Designing a minibinder for a Plasmodiidae high mobility group protein

The target is a high mobility group protein from Plasmodiidae, or possibly one domain of it. Its site is largely helical and mixes hydrophobic side chains with lysines and arginines.

Target sequence: MYIYYILSSVLYMSSYIFYEFVSKQIDKMATKTQKKVIKKQNKKKKKDPLAPKRALSAYMFYVKDKRLEIIQERPELAKEVAQVGKLIGEAWGQLTPAQKAPYEKKAELDKVRYSKEIEEYRKTKE

The starting binder has 64 residues, forming two helices joined by a loop: SERQVRELISVIRDFAELLRQLEYLNVVGDDSDISLRERRQVLAEIIRYHAEIQRKIREIIASQ

Every structure and outcome here comes from computation, and none from experiment. Each design is made from, and compared with, the baseline, meaning the best design so far. Replacements always refer to the binder.

1. Is E23K+E38R+R40K predicted to bind less or more avidly than the baseline? Much less avidly. In the baseline, E23 in the first helix and E38 in the second form salt bridges with target R54 and R67, while R40 hydrogen-bonds to the backbone of target M29. The variant has no reliable pose. Positive charges facing arginines plausibly repel, though no replacement is tested alone.

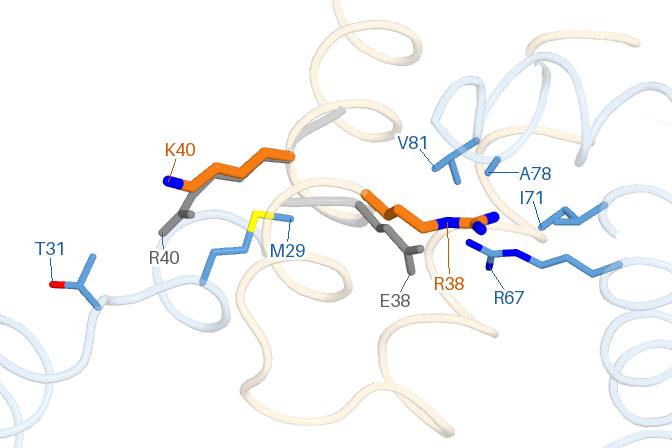
R40K and E38R are laid onto the earlier pose near target M29, R67 and V81, with old side chains gray, new ones orange and target residues blue. Dashes in these pictures mark polar contacts in a single prediction; the description keeps to bonds found in a majority of the models.

2. Is predicted binding diminished in D14V+F15R+E38V? Yes, greatly. In the first helix, D14 lies against target K86 and F15 against target F18. The replacements put a charge at an aromatic contact and remove the acid paired with target R67. Either could contribute, but the variant's placement is too uncertain to tell.

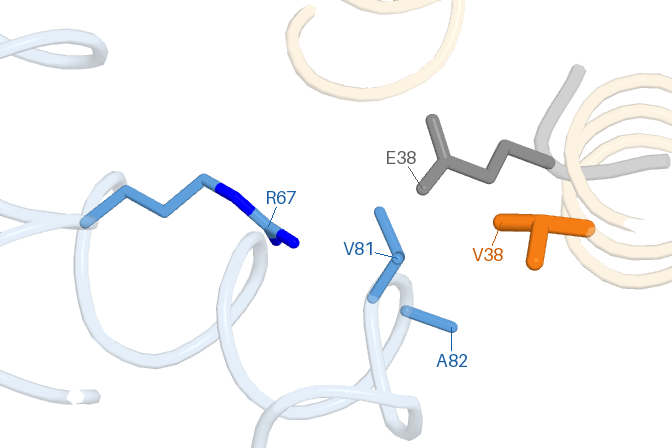
E38V is shown with target R67, V81 and A82.

3. Is L22Y+V27L+I61F expected to be a poorer binder? Yes, far poorer. L22 meets target F21 and Q25, V27 meets target L56, and I61, near the binder's end, meets target L7. All three side chains grow, so crowding is possible, but no dependable pose emerges to show it.

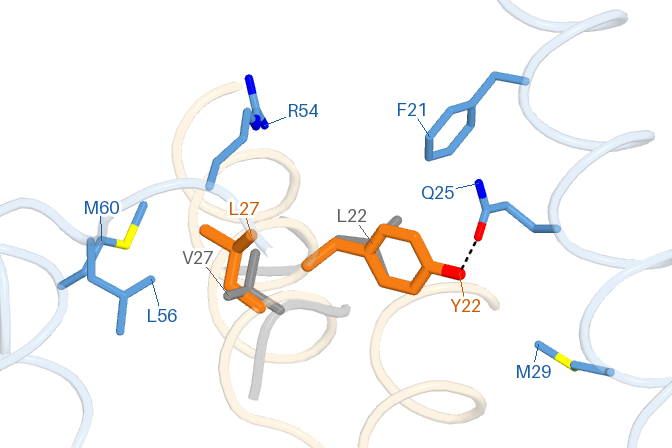
L22Y and V27L appear with target F21, Q25, L56 and M60.

4. Does D31E leave the predicted affinity intact? No, affinity drops. Loop residue D31 forms a salt bridge with target K35. Glutamate keeps the charge and adds just one methylene, yet the complex can no longer be placed with confidence. The contacts do not explain why.

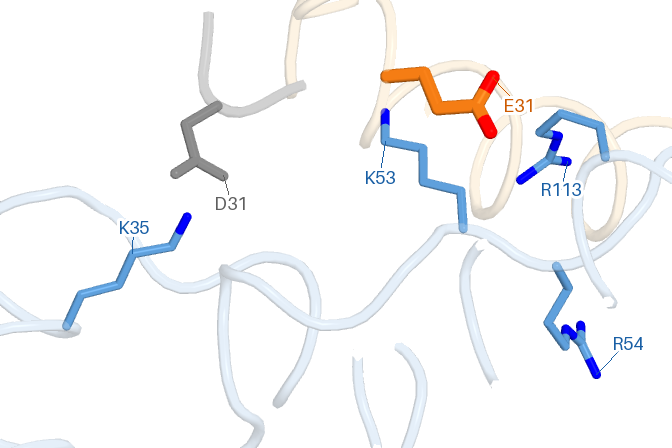
D31E is overlaid on the earlier pose beside target K35, K53 and R54.

5. What is the expected binding outcome of H50F? Probably much improved binding, and this becomes the baseline. In the second helix, H50 touches target S15 and F18; phenylalanine keeps both and adds S14. A nonpolar ring likely suits the surface beside the target's aromatic side chain better. The pose also shifts: binder F15 moves from target F18 to V10 and S14, and binder Q4 reaches target I3. Binder D14 leaves target K86, and binder E17 loses its hydrogen bond to target Y59.

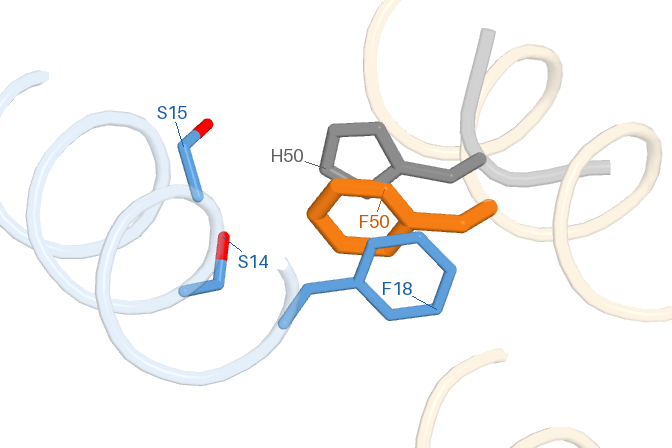
H50F is shown against target S14, S15 and F18.

6. Does Q4E+Q21F+V27K represent a predicted improvement? No, a large regression. Q4 touches target I3, Q21 has no stable partner, and V27 now rests on target M60 and V63. Lysine seems ill suited to that hydrophobic patch, but without a credible pose the cause stays open.

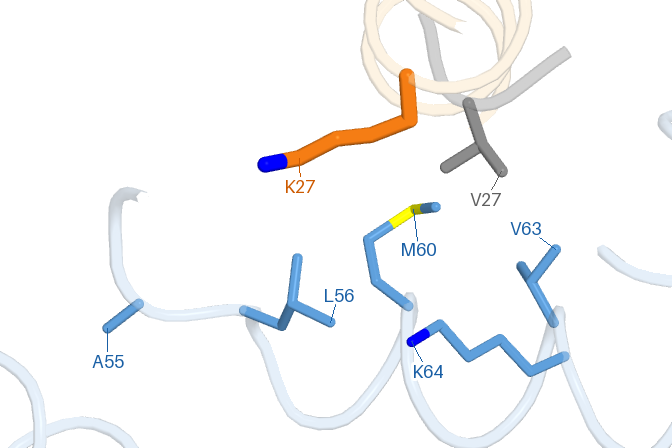
V27K is drawn with target M60, V63 and K64.

7. Should L8V+L18R+E38W bind less or more avidly? Much less avidly, by prediction. L8 grazes target L7, L18 contacts target F18, and E38 lies against target V81. No trustworthy pose results. Burying arginine beside the target's ring could be costly, as could fitting a bulky tryptophan at position 38.

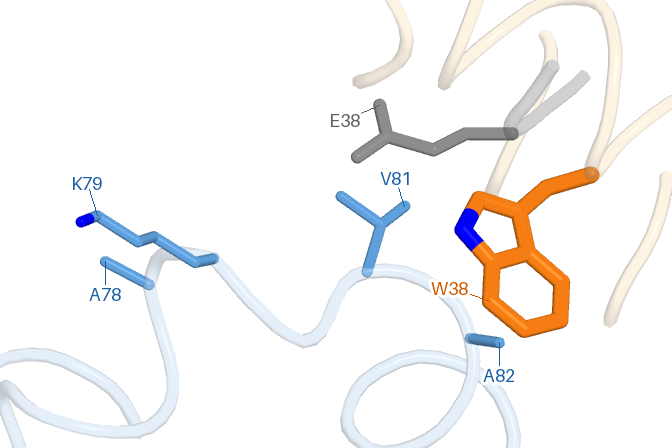
E38W appears near target K79, V81 and A82.

8. Is computed binding diminished in E23L+V27D+F50R? Yes, sharply. E23 hydrogen-bonds to target S57 and touches Y59 and M60. Leucine cannot make that bond, while V27D and F50R bring charges to the nonpolar contacts at target M60, V63 and F18. Any of these may explain why the pose becomes uncertain.

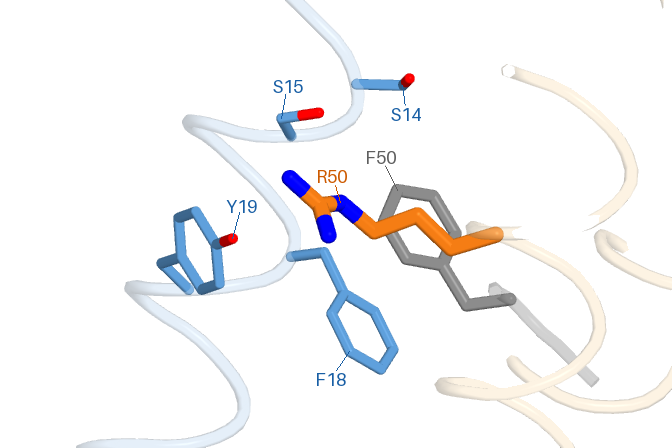
F50R is laid onto the earlier pose beside target S14, S15 and F18.

9. Is Y24I+L43M+I61L modelled as a poorer binder? Yes, much poorer, with no reliable pose. In the first helix, Y24 nestles among target V63, V81, G85 and I88 and hydrogen-bonds to the backbone at V81 and G85. Isoleucine lacks both its reach and its hydroxyl, making it a likely cause. However, L43, against target Q25 and M29, and I61, against target Y4, L7 and S8, change too.

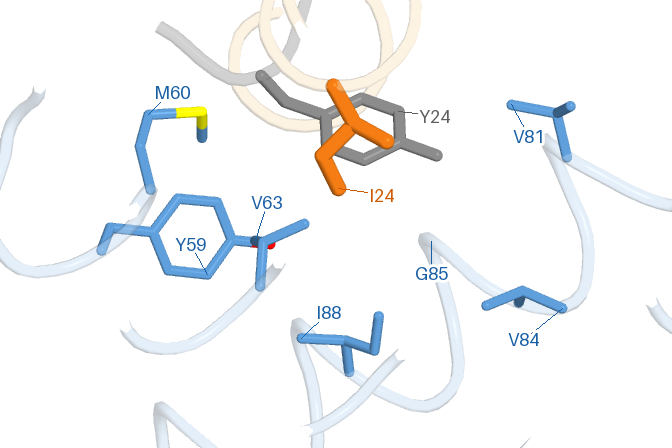
Y24I is shown among target V63, V81, G85 and I88.

10. Does F15L+L22M+N26E+I34V leave the expected affinity intact? Affinity actually increases, and all four enter the baseline. N26 touches only target M60, whereas E26 also meets F21, forms salt bridges with K24 and K28, and hydrogen-bonds to Q25. M22 adds target F18 to leucine's contact with F21. L15 only brushes target V10 and S14, and loop residue V34 stays on target V81. Charge pairing and methionine's flexible reach are plausible sources of the gain, though neither is isolated.

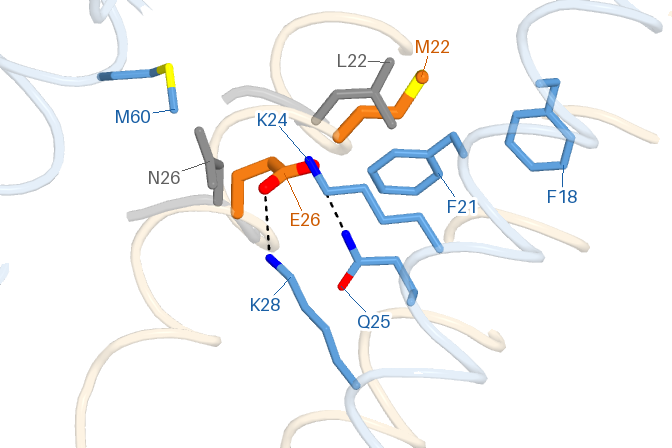
N26E and L22M are drawn with target F18, F21, K24, Q25 and K28.

11. What is the expected outcome of R20V+E23A+V34K+L36S? Probably greatly diminished binding. Shorter side chains replace R20 against target Y59, E23 at target S57 and L36 against target M29, while lysine replaces the valine on target V81. Lost packing and a lost hydrogen bond may add up, but the new pose is too doubtful to confirm this.

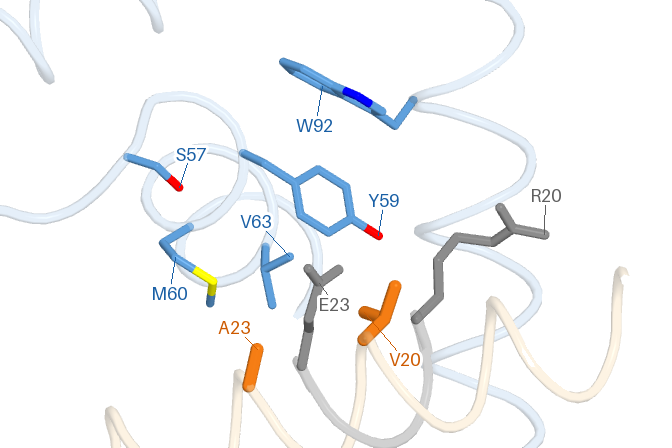
E23A and R20V appear with target S57, Y59 and M60.

12. Does M22L+E26N+V34L improve predicted binding? No, it is a large regression. L22 loses target F18, and N26 loses target F21 and the salt bridges to K24 and K28, though it still hydrogen-bonds to Q25. L34 stays on target V81, but binder V28 leaves it, and binder D31 trades target R67 for K64. This supports the value of M22 and E26 without separating them from each other or from position 34.

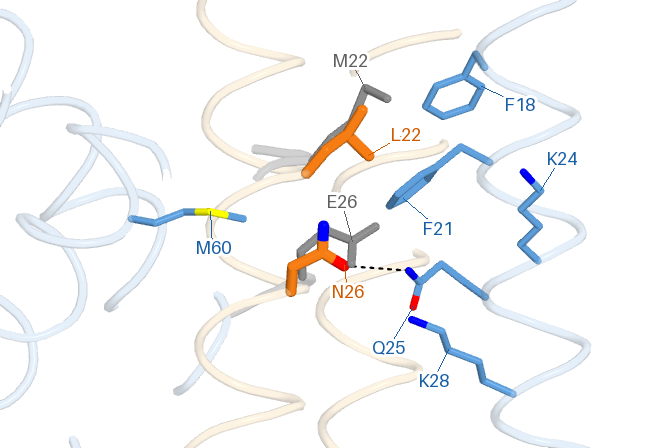
E26N and M22L are shown with target F18, F21, K24 and K28.

13. Is R39I predicted to bind less or more avidly? Much less avidly. In the second helix, R39 only skims target M29, and isoleucine makes firmer contact. Yet the pose shifts: binder R20 gains target W92 and binder E26 pairs with target R54, while binder L18 and M22 leave target F18 and binder Q4 leaves target I3. Those losses may outweigh the gains.

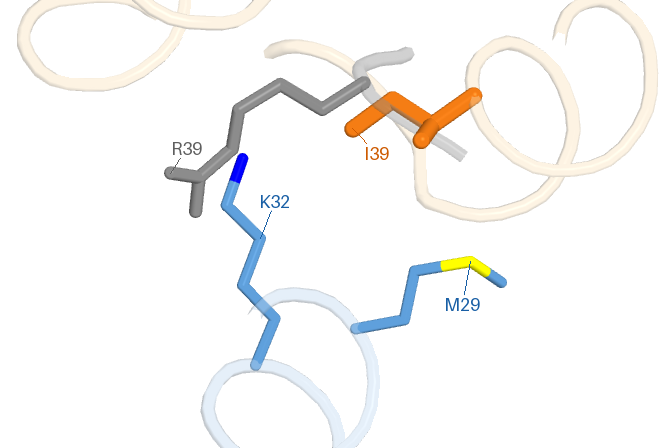
R39I is drawn beside target M29 and K32.

14. Is modelled binding diminished in Q4F+M22Y+V27W+R40V? Yes, severely. F4 loses target I3, Y22 exchanges target F18 for a hydrogen bond to Q25, W27 keeps target M60 but loses V63, and V40 stays on target M29. In the shifted pose, binder L18 leaves target F18, and binder Y24 loses target I88 and its bond to G85. The larger rings may displace the first helix.

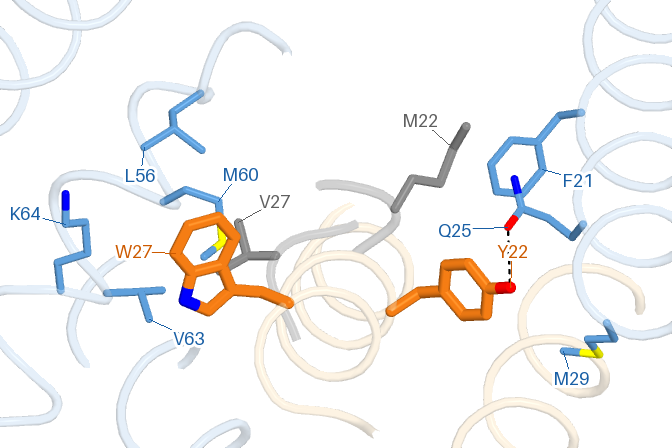
V27W and M22Y appear with target F21, Q25, M60 and V63.

15. Is L19Y+R39I+Q41I expected to be a poorer binder? No, it is a better binder and becomes the baseline. I39 now contacts target M29 and K32, binder D31 and V34 gain backbone hydrogen bonds to target K32, and binder E26 pairs with target R54. Binder L43 loses target M29. Position 19 has no stable target contact before or after, and position 41 still just grazes target A82. Since R39I alone fares badly, L19Y, Q41I or both apparently help it fit without losing the contacts at target F18; their own contacts do not show how.

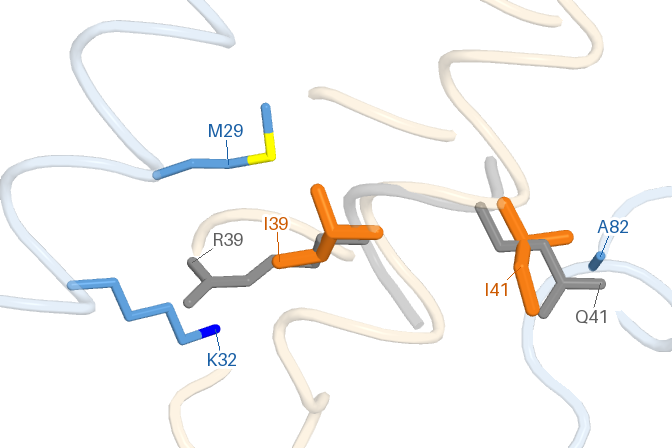
R39I and Q41I are shown with target M29, K32 and A82.

16. Does Q4R+L18S+V34L+F50H leave the predicted affinity intact? No, it drops steeply. R4, S18 and L34 make no lasting contacts, giving up target I3, F18, and K32 and V81, respectively. H50 keeps target S14 and F18 but loses S15. The pose shifts, taking binder M22 off target F18 and binder Y24 off target I88. Thinner hydrophobic cover around target F18 is a plausible cause, consistent with design 5.

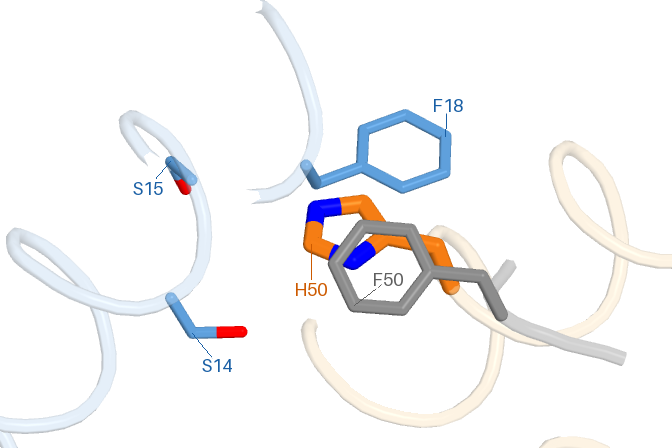
F50H is drawn against target S14, S15 and F18.

The best overall is design 15, carrying F15L+L19Y+L22M+N26E+I34V+R39I+Q41I+H50F. It is predicted to bind far better than the starting binder, through a confidently modelled interface.

Final sequence: SERQVRELISVIRDLAELYRQMEYLEVVGDDSDVSLREIRIVLAEIIRYFAEIQRKIREIIASQ

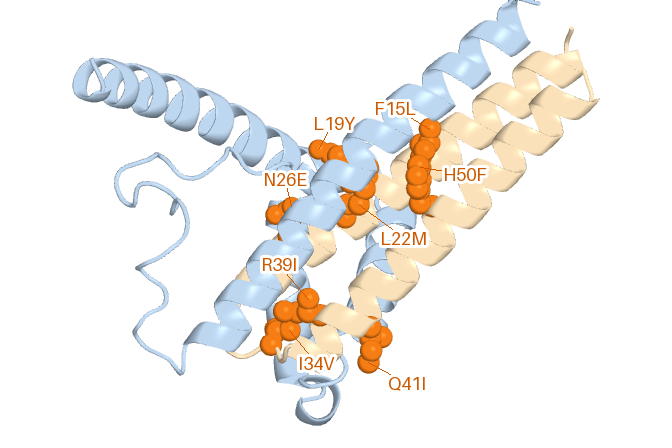
The whole final complex shows the target in pale blue, the binder in pale orange and side chains that differ from the start as orange spheres.

The predictions favor a hydrophobic cluster around target F18 and F21, built from binder L18, M22, I46, I47 and F50, with phenylalanine at 50 the best-isolated gain. Binder I57, I60 and I61 extend the nonpolar surface to target L7. On the other side, the models favor tyrosine at binder position 24 for packing and backbone hydrogen bonds at target V81 and G85, with compact valines at 27 against target M60 and V63 and at 34 against target V81.

Acidic side chains suit the polar edge: binder E26 pairs with target K24, K28 and R54, D31 with target R67, and E23 hydrogen-bonds to target S57. Isoleucine at binder position 39 is favored only alongside the replacements at 19 and 41.

The predictions argue against charges at the hydrophobic contacts, large rings at binder positions 22 and 27, and loss of the acids facing the target, although these lessons come from combined replacements. Above all, they disfavor new contacts that come at the cost of the packing around target F18.